Client: The target is a bacterial addiction module toxin of the HicA family.

Target sequence: MARITPIHWRKLLKIFQAEACILVGQTGDHLELKKAGAKRRIVIPKYRDIPVFIIENNLKTAGISRKRYFELQQKV

Starting antibody Fv: VH: EVQLEESGPELVKPGASVKISCKASGYTLTKFFTNWLRQKPGQGLEWIGWVYRSLTVYNEKFKDKATLTADTSSSIVYMHLSSLTSDDNAVYFCTRGREDGGFDYWGEGTLLTVSS VL: DILMTQTPLSLPVSLGDQASISCRSSQSFDEEFESNYFEWYLQKPGQSPTLLIYKVSNRYSGVPDRFSGSGSGTDFTLKISRVEAEDLGVYYCFQQLNLTGTFGAGTKLEVK

Consultant: All the structures and binding effects discussed here are computed, and none is measured.

Client: Numbering sequentially along each chain, the first candidate is VH L55→F. The leucine, in CDR-H2, rests against target P45. What does the swap do?

Consultant: Predicted affinity increases, and this becomes the reference. The phenylalanine touches target I54, and its backbone hydrogen-bonds to target Y47. The larger ring probably reaches nonpolar surface that leucine leaves uncovered.

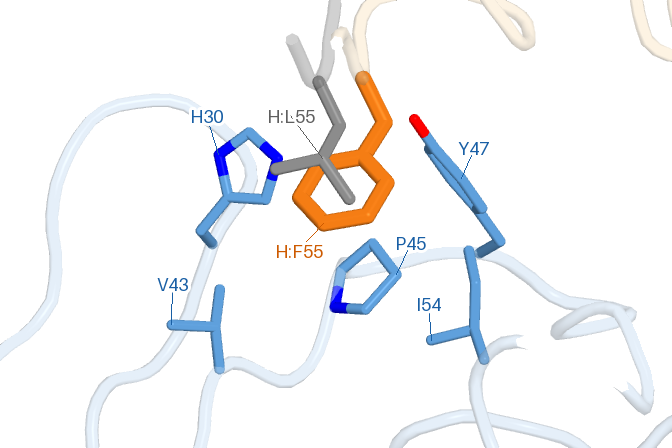
VH L55→F near target V43, P45, Y47 and I54, with the old side chain in gray, the new one in orange and target residues in blue. Throughout, dashed lines are the polar contacts of just the one model drawn; the description keeps to bonds found in a majority of the models.

Client: What about VL L99→F, in CDR-L3? This leucine lies against F53 and N57 on a target helix.

Consultant: Computed binding goes up, so the swap is carried forward. The ring keeps contact with target N57, takes in R40, I54 and N58 in place of F53, and makes a backbone hydrogen bond to N57. VH F33 also meets target I54, and VH F55 meets target V43. A broad, flat side chain seems to cover this part of the helix more fully.

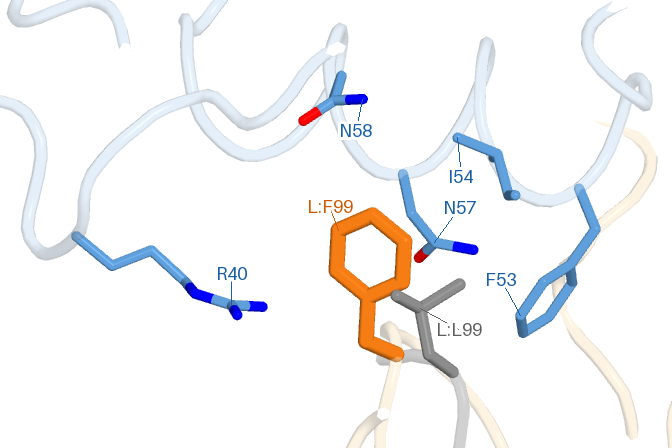
VL L99→F with target R40, F53, I54, N57 and N58.

Client: VH S54, in CDR-H2, hydrogen-bonds to target D29 and Y47. How does S54→T fare?

Consultant: Predicted binding is essentially unchanged, and the reference keeps serine. Threonine makes the same hydrogen bonds, including the one from its backbone to target Y47. Both residues offer a hydroxyl, and the extra methyl appears to matter little.

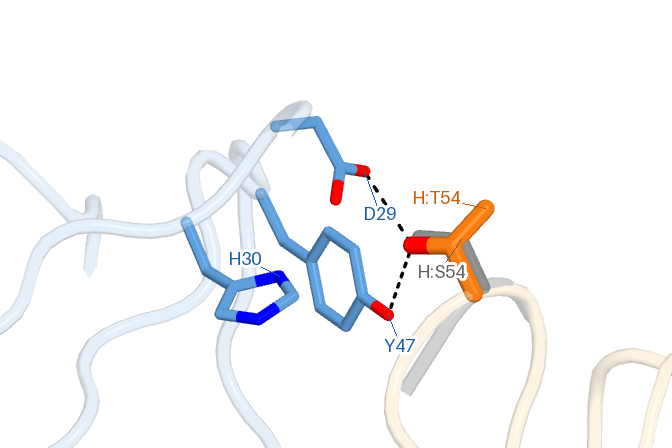
VH S54→T with target D29, H30 and Y47.

Client: Suppose we take VL F99→Q. The phenylalanine contacts target R40, I54, N57 and N58.

Consultant: Predicted affinity falls sharply, so phenylalanine stays. Glutamine holds on to target N57 alone. Elsewhere, VH F33 loses target I54 and VH S54 loses its hydrogen bond to target D29. Although several neighbours are polar, the site seems to favor a broad nonpolar surface over a flexible amide.

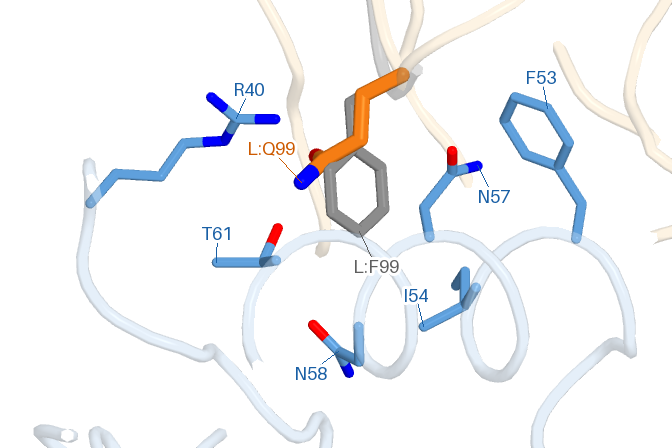
VL F99→Q with target R40, F53, I54, N57, N58 and T61.

Client: VH W50 sits in CDR-H2, against target F53 and I54. What happens with W50→L?

Consultant: Predicted binding is improved, making this the new reference. Leucine keeps target F53 but gives up I54. Meanwhile VL F99 gains contact with target F53, and VL S35 gains a hydrogen bond to target K60. Removing the bulky indole may let the light chain settle closer to the helix, while leucine still gives target F53 a nonpolar partner.

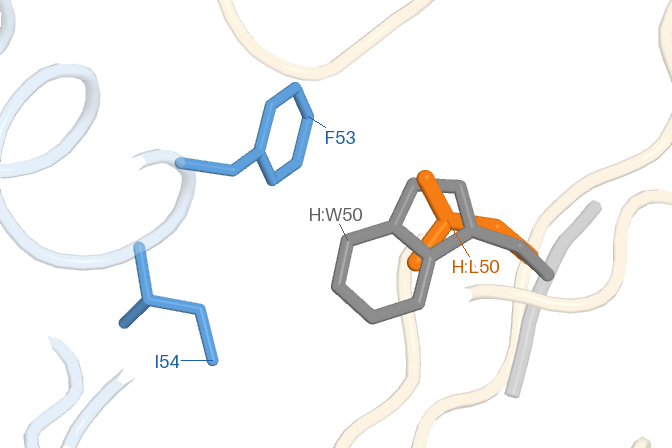
VH W50→L with target F53 and I54.

Client: And VL N98→A? This CDR-L3 asparagine only grazes target R40, N57 and K60.

Consultant: That brings a predicted loss, and asparagine is retained. Alanine touches target K60 and T61, with backbone hydrogen bonds to R40 and N57. Over in CDR-L1, VL E32 loses target R66 and VL F33 loses target E56. Those distant losses may count, but the local contacts don't explain the result.

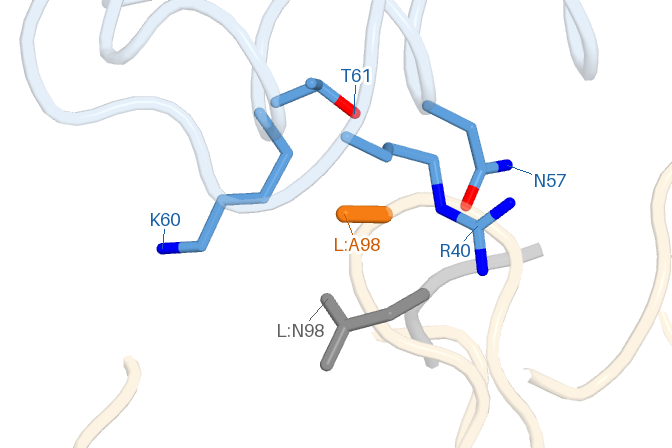
VL N98→A with target R40, N57, K60 and T61.

Client: In CDR-L1, VL S35 nestles against target F53 and E56. It hydrogen-bonds to target E56 and K60, and its backbone also bonds to E56. What does S35→H give?

Consultant: Computed binding goes down steeply, and serine stays. Histidine still touches and hydrogen-bonds to target E56, but the backbone bond and the links to target F53 and K60 are gone. Nearby, VL F33 shifts away from target I4 toward G63 and I64. The ring is probably too large for the space serine occupies.

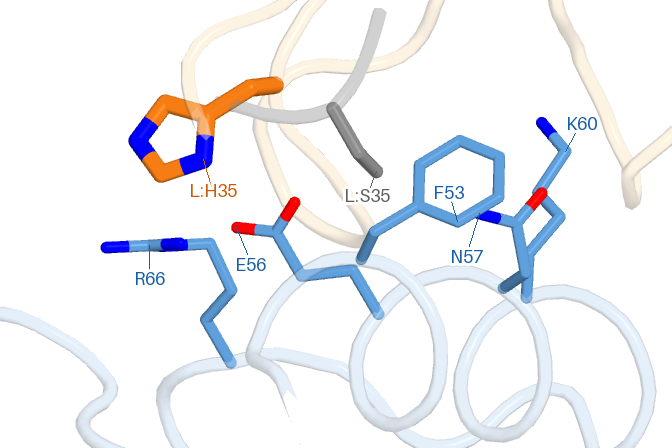
VL S35→H with target F53, E56, N57, K60 and R66.

Client: Consider VH F55→N. In the reference, the ring contacts target V43, P45, Y47 and I54.

Consultant: Predicted affinity decreases greatly, so the swap is dropped. The candidate has no reliably modelled binding position, which leaves its contacts uncertain. A small polar amide is plausibly a poor replacement for an aromatic ring on such a hydrophobic patch.

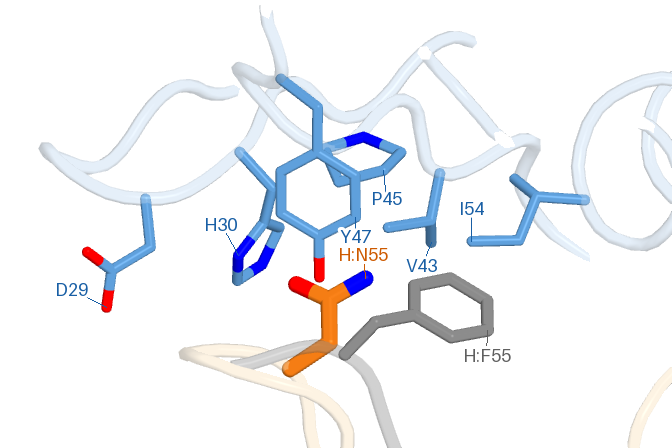
VH F55→N with target D29, H30, V43, P45, Y47 and I54.

Client: How about VH S54→T again, now with VH L50 in place? Serine hydrogen-bonds to target D29 and Y47, and through its backbone to H30 and Y47.

Consultant: Predicted affinity holds about level, and the reference stands. Threonine preserves those bonds, adds one to target H30 and rests against target D29. The additions bring no clear benefit, which suggests that either small hydroxyl residue does what this site needs.

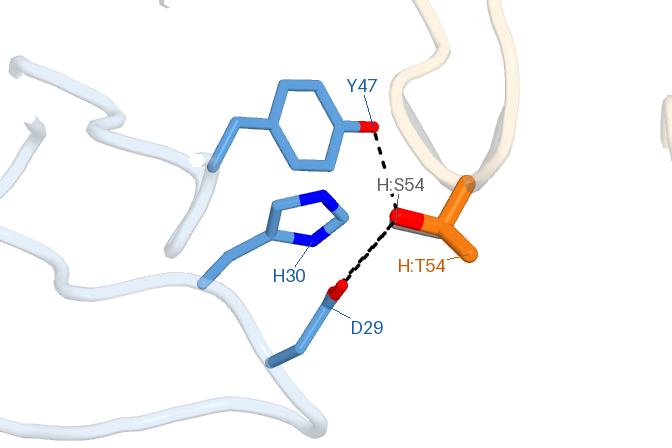
VH S54→T with target D29, H30 and Y47.

Client: VL E34, in CDR-L1, forms a salt bridge with target R3 and a backbone hydrogen bond to target E56. What follows from E34→K?

Consultant: There is a large predicted loss, so glutamate remains. Lysine finds no consistent contact with the target. Reversing the charge removes the salt bridge and probably introduces repulsion from target R3 and K60, the latter being the glutamate's partner in the starting design.

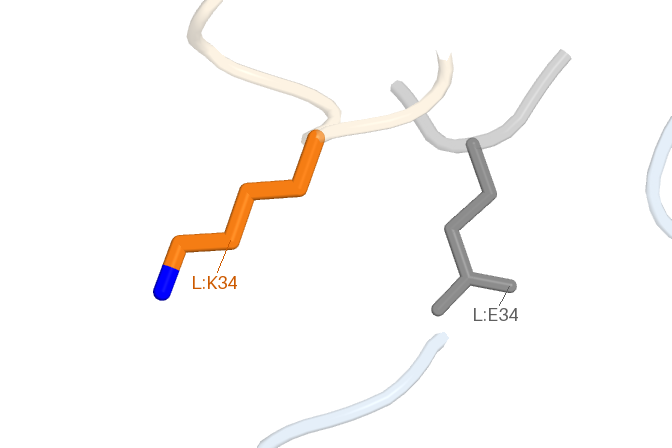
VL E34→K, with the old binder laid onto the new pose and no target residue close enough to be drawn.

Client: What about VH F55→I, replacing the ring that spans target V43, P45, Y47 and I54?

Consultant: Predicted binding is strongly reduced, and phenylalanine keeps its place. Isoleucine reaches only target P45. In addition, VH F33 loses target P51 and I54, and VH L50 loses target F53. Hydrophobicity alone seems insufficient: leucine, isoleucine and asparagine all lack the ring's reach and flat face.

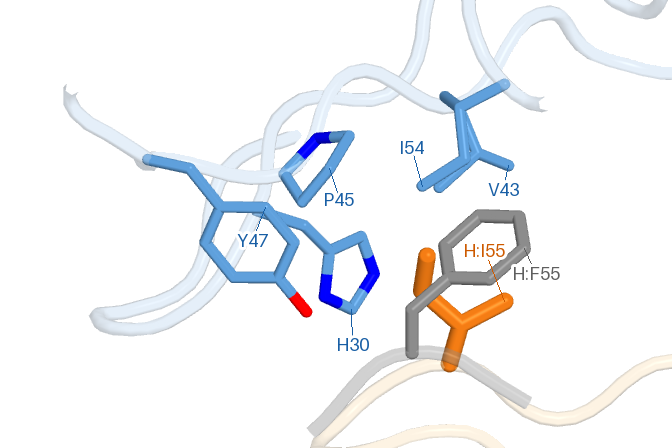
VH F55→I with target H30, V43, P45, Y47 and I54.

Client: Take VL S35→I, at the serine that touches target F53 and hydrogen-bonds to target E56 and K60.

Consultant: Computed binding drops a long way, leaving the reference as it is. Isoleucine lies against target E56 and makes a backbone hydrogen bond to K60, but its side chain cannot form such bonds. VL E32 also loses target R66, and VL F33 loses target I4. The added bulk likely displaces the loop.

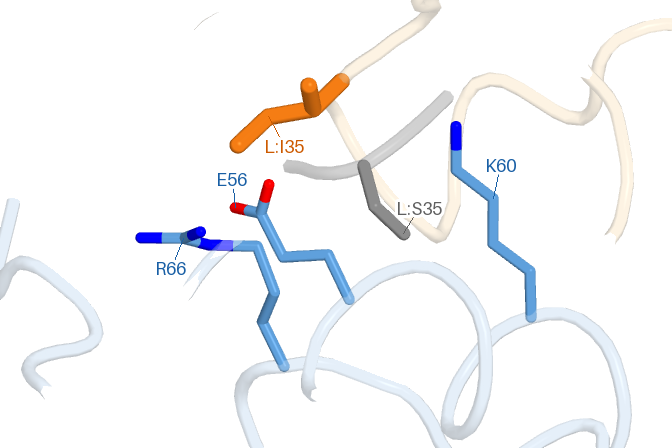
VL S35→I with target E56, K60 and R66, the old binder laid onto the new pose.

Client: And VL S35→N, where an amide replaces the hydroxyl bonded to target E56 and K60?

Consultant: Predicted affinity falls markedly, and serine is kept. Asparagine touches target E56 without hydrogen-bonding to it. Its neighbours lose bonds too, VL E34 to target E56 and VL N36 to target K60. Taken with histidine and isoleucine, this suggests that the site depends on serine's small size and the exact placement of its hydroxyl.

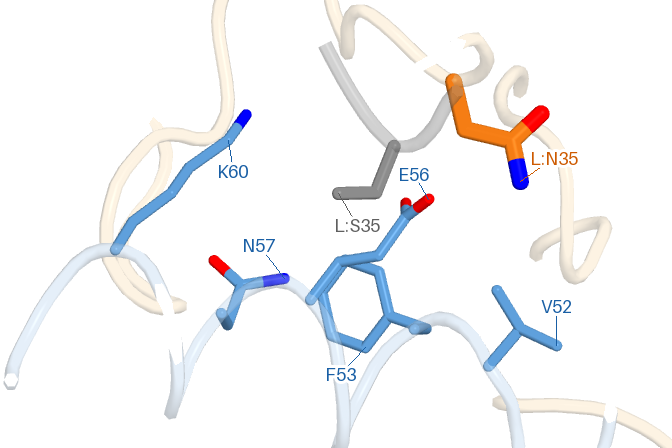
VL S35→N with target V52, F53, E56, N57 and K60.

Client: VL F33, also in CDR-L1, contacts target I4, E56, L59, K60 and R66. How does F33→L do?

Consultant: The predicted loss is substantial, so the ring stays. Leucine touches only target S65, and VL E34 loses its backbone bond to target E56. Phenylalanine probably anchors the loop by fitting among target I4, L59 and the hydrocarbon stems of the charged residues, a space that leucine appears unable to fill.

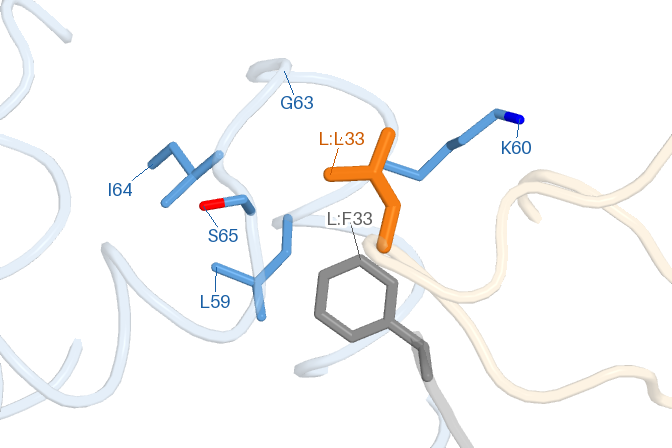
VL F33→L with target L59, K60, G63, I64 and S65, the old binder laid onto the new pose.

Client: What does VL F99→M do? The phenylalanine now rests against target F53, N57 and N58, with a backbone hydrogen bond to N57.

Consultant: Predicted affinity decreases, and the swap is not kept. Methionine preserves the contacts with target F53 and N57 and the backbone bond, but misses N58. Its nonpolar chain may explain why it costs less than glutamine, though, like leucine, it seems to cover less of the helix than the ring does.

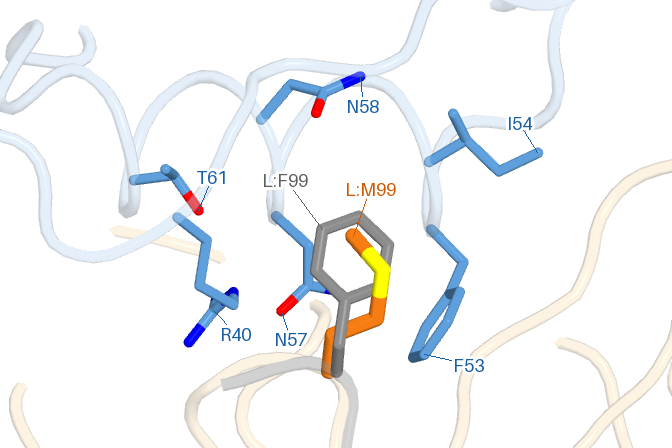
VL F99→M with target R40, F53, I54, N57, N58 and T61.

Client: Which design comes out best overall?

Consultant: The one carrying VH W50→L/L55→F and VL L99→F. Its predicted binding is greatly improved over the start, and its interface is modelled with confidence.

Final sequence: VH: EVQLEESGPELVKPGASVKISCKASGYTLTKFFTNWLRQKPGQGLEWIGLVYRSFTVYNEKFKDKATLTADTSSSIVYMHLSSLTSDDNAVYFCTRGREDGGFDYWGEGTLLTVSS VL: DILMTQTPLSLPVSLGDQASISCRSSQSFDEEFESNYFEWYLQKPGQSPTLLIYKVSNRYSGVPDRFSGSGSGTDFTLKISRVEAEDLGVYYCFQQLNFTGTFGAGTKLEVK

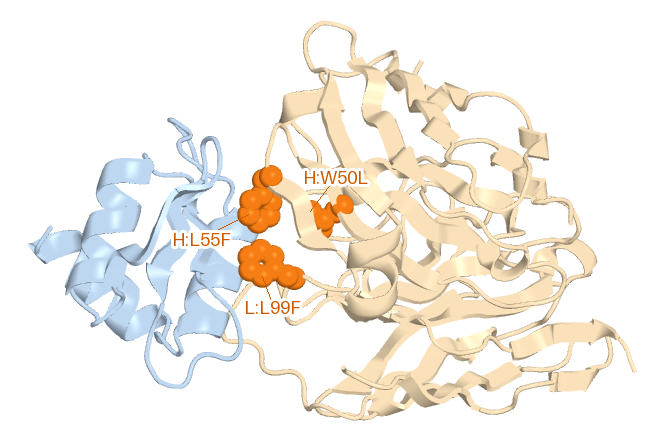
The whole final complex, with the target in pale blue, the binder in pale orange and the side chains that differ from the start as orange spheres.

Client: So what does this target want from a binder?

Consultant: The predictions favor phenylalanine at VH 55, over target V43, P45, Y47 and I54; at VL 99, against target F53, N57 and N58; and at VL 33, among target I4, L59, K60 and R66. Every aliphatic or polar alternative tried at those positions gives weaker predicted binding. Bulk is not favored everywhere, since leucine does better than tryptophan at VH 50, beside target F53. VH F33 and Y52, VL Y37 and VL Q96 also line target Y47 to I54, though no swap tests them.

On the polar side, the predictions favor serine at VL 35 for target E56 and K60, glutamate at VL 34 for target R3, and asparagine over alanine at VL 98. Serine and threonine serve about equally at VH 54, near target D29. They argue against enlarging VL 35, putting a positive charge at VL 34, or giving up any of the rings at VH 55, VL 33 and VL 99.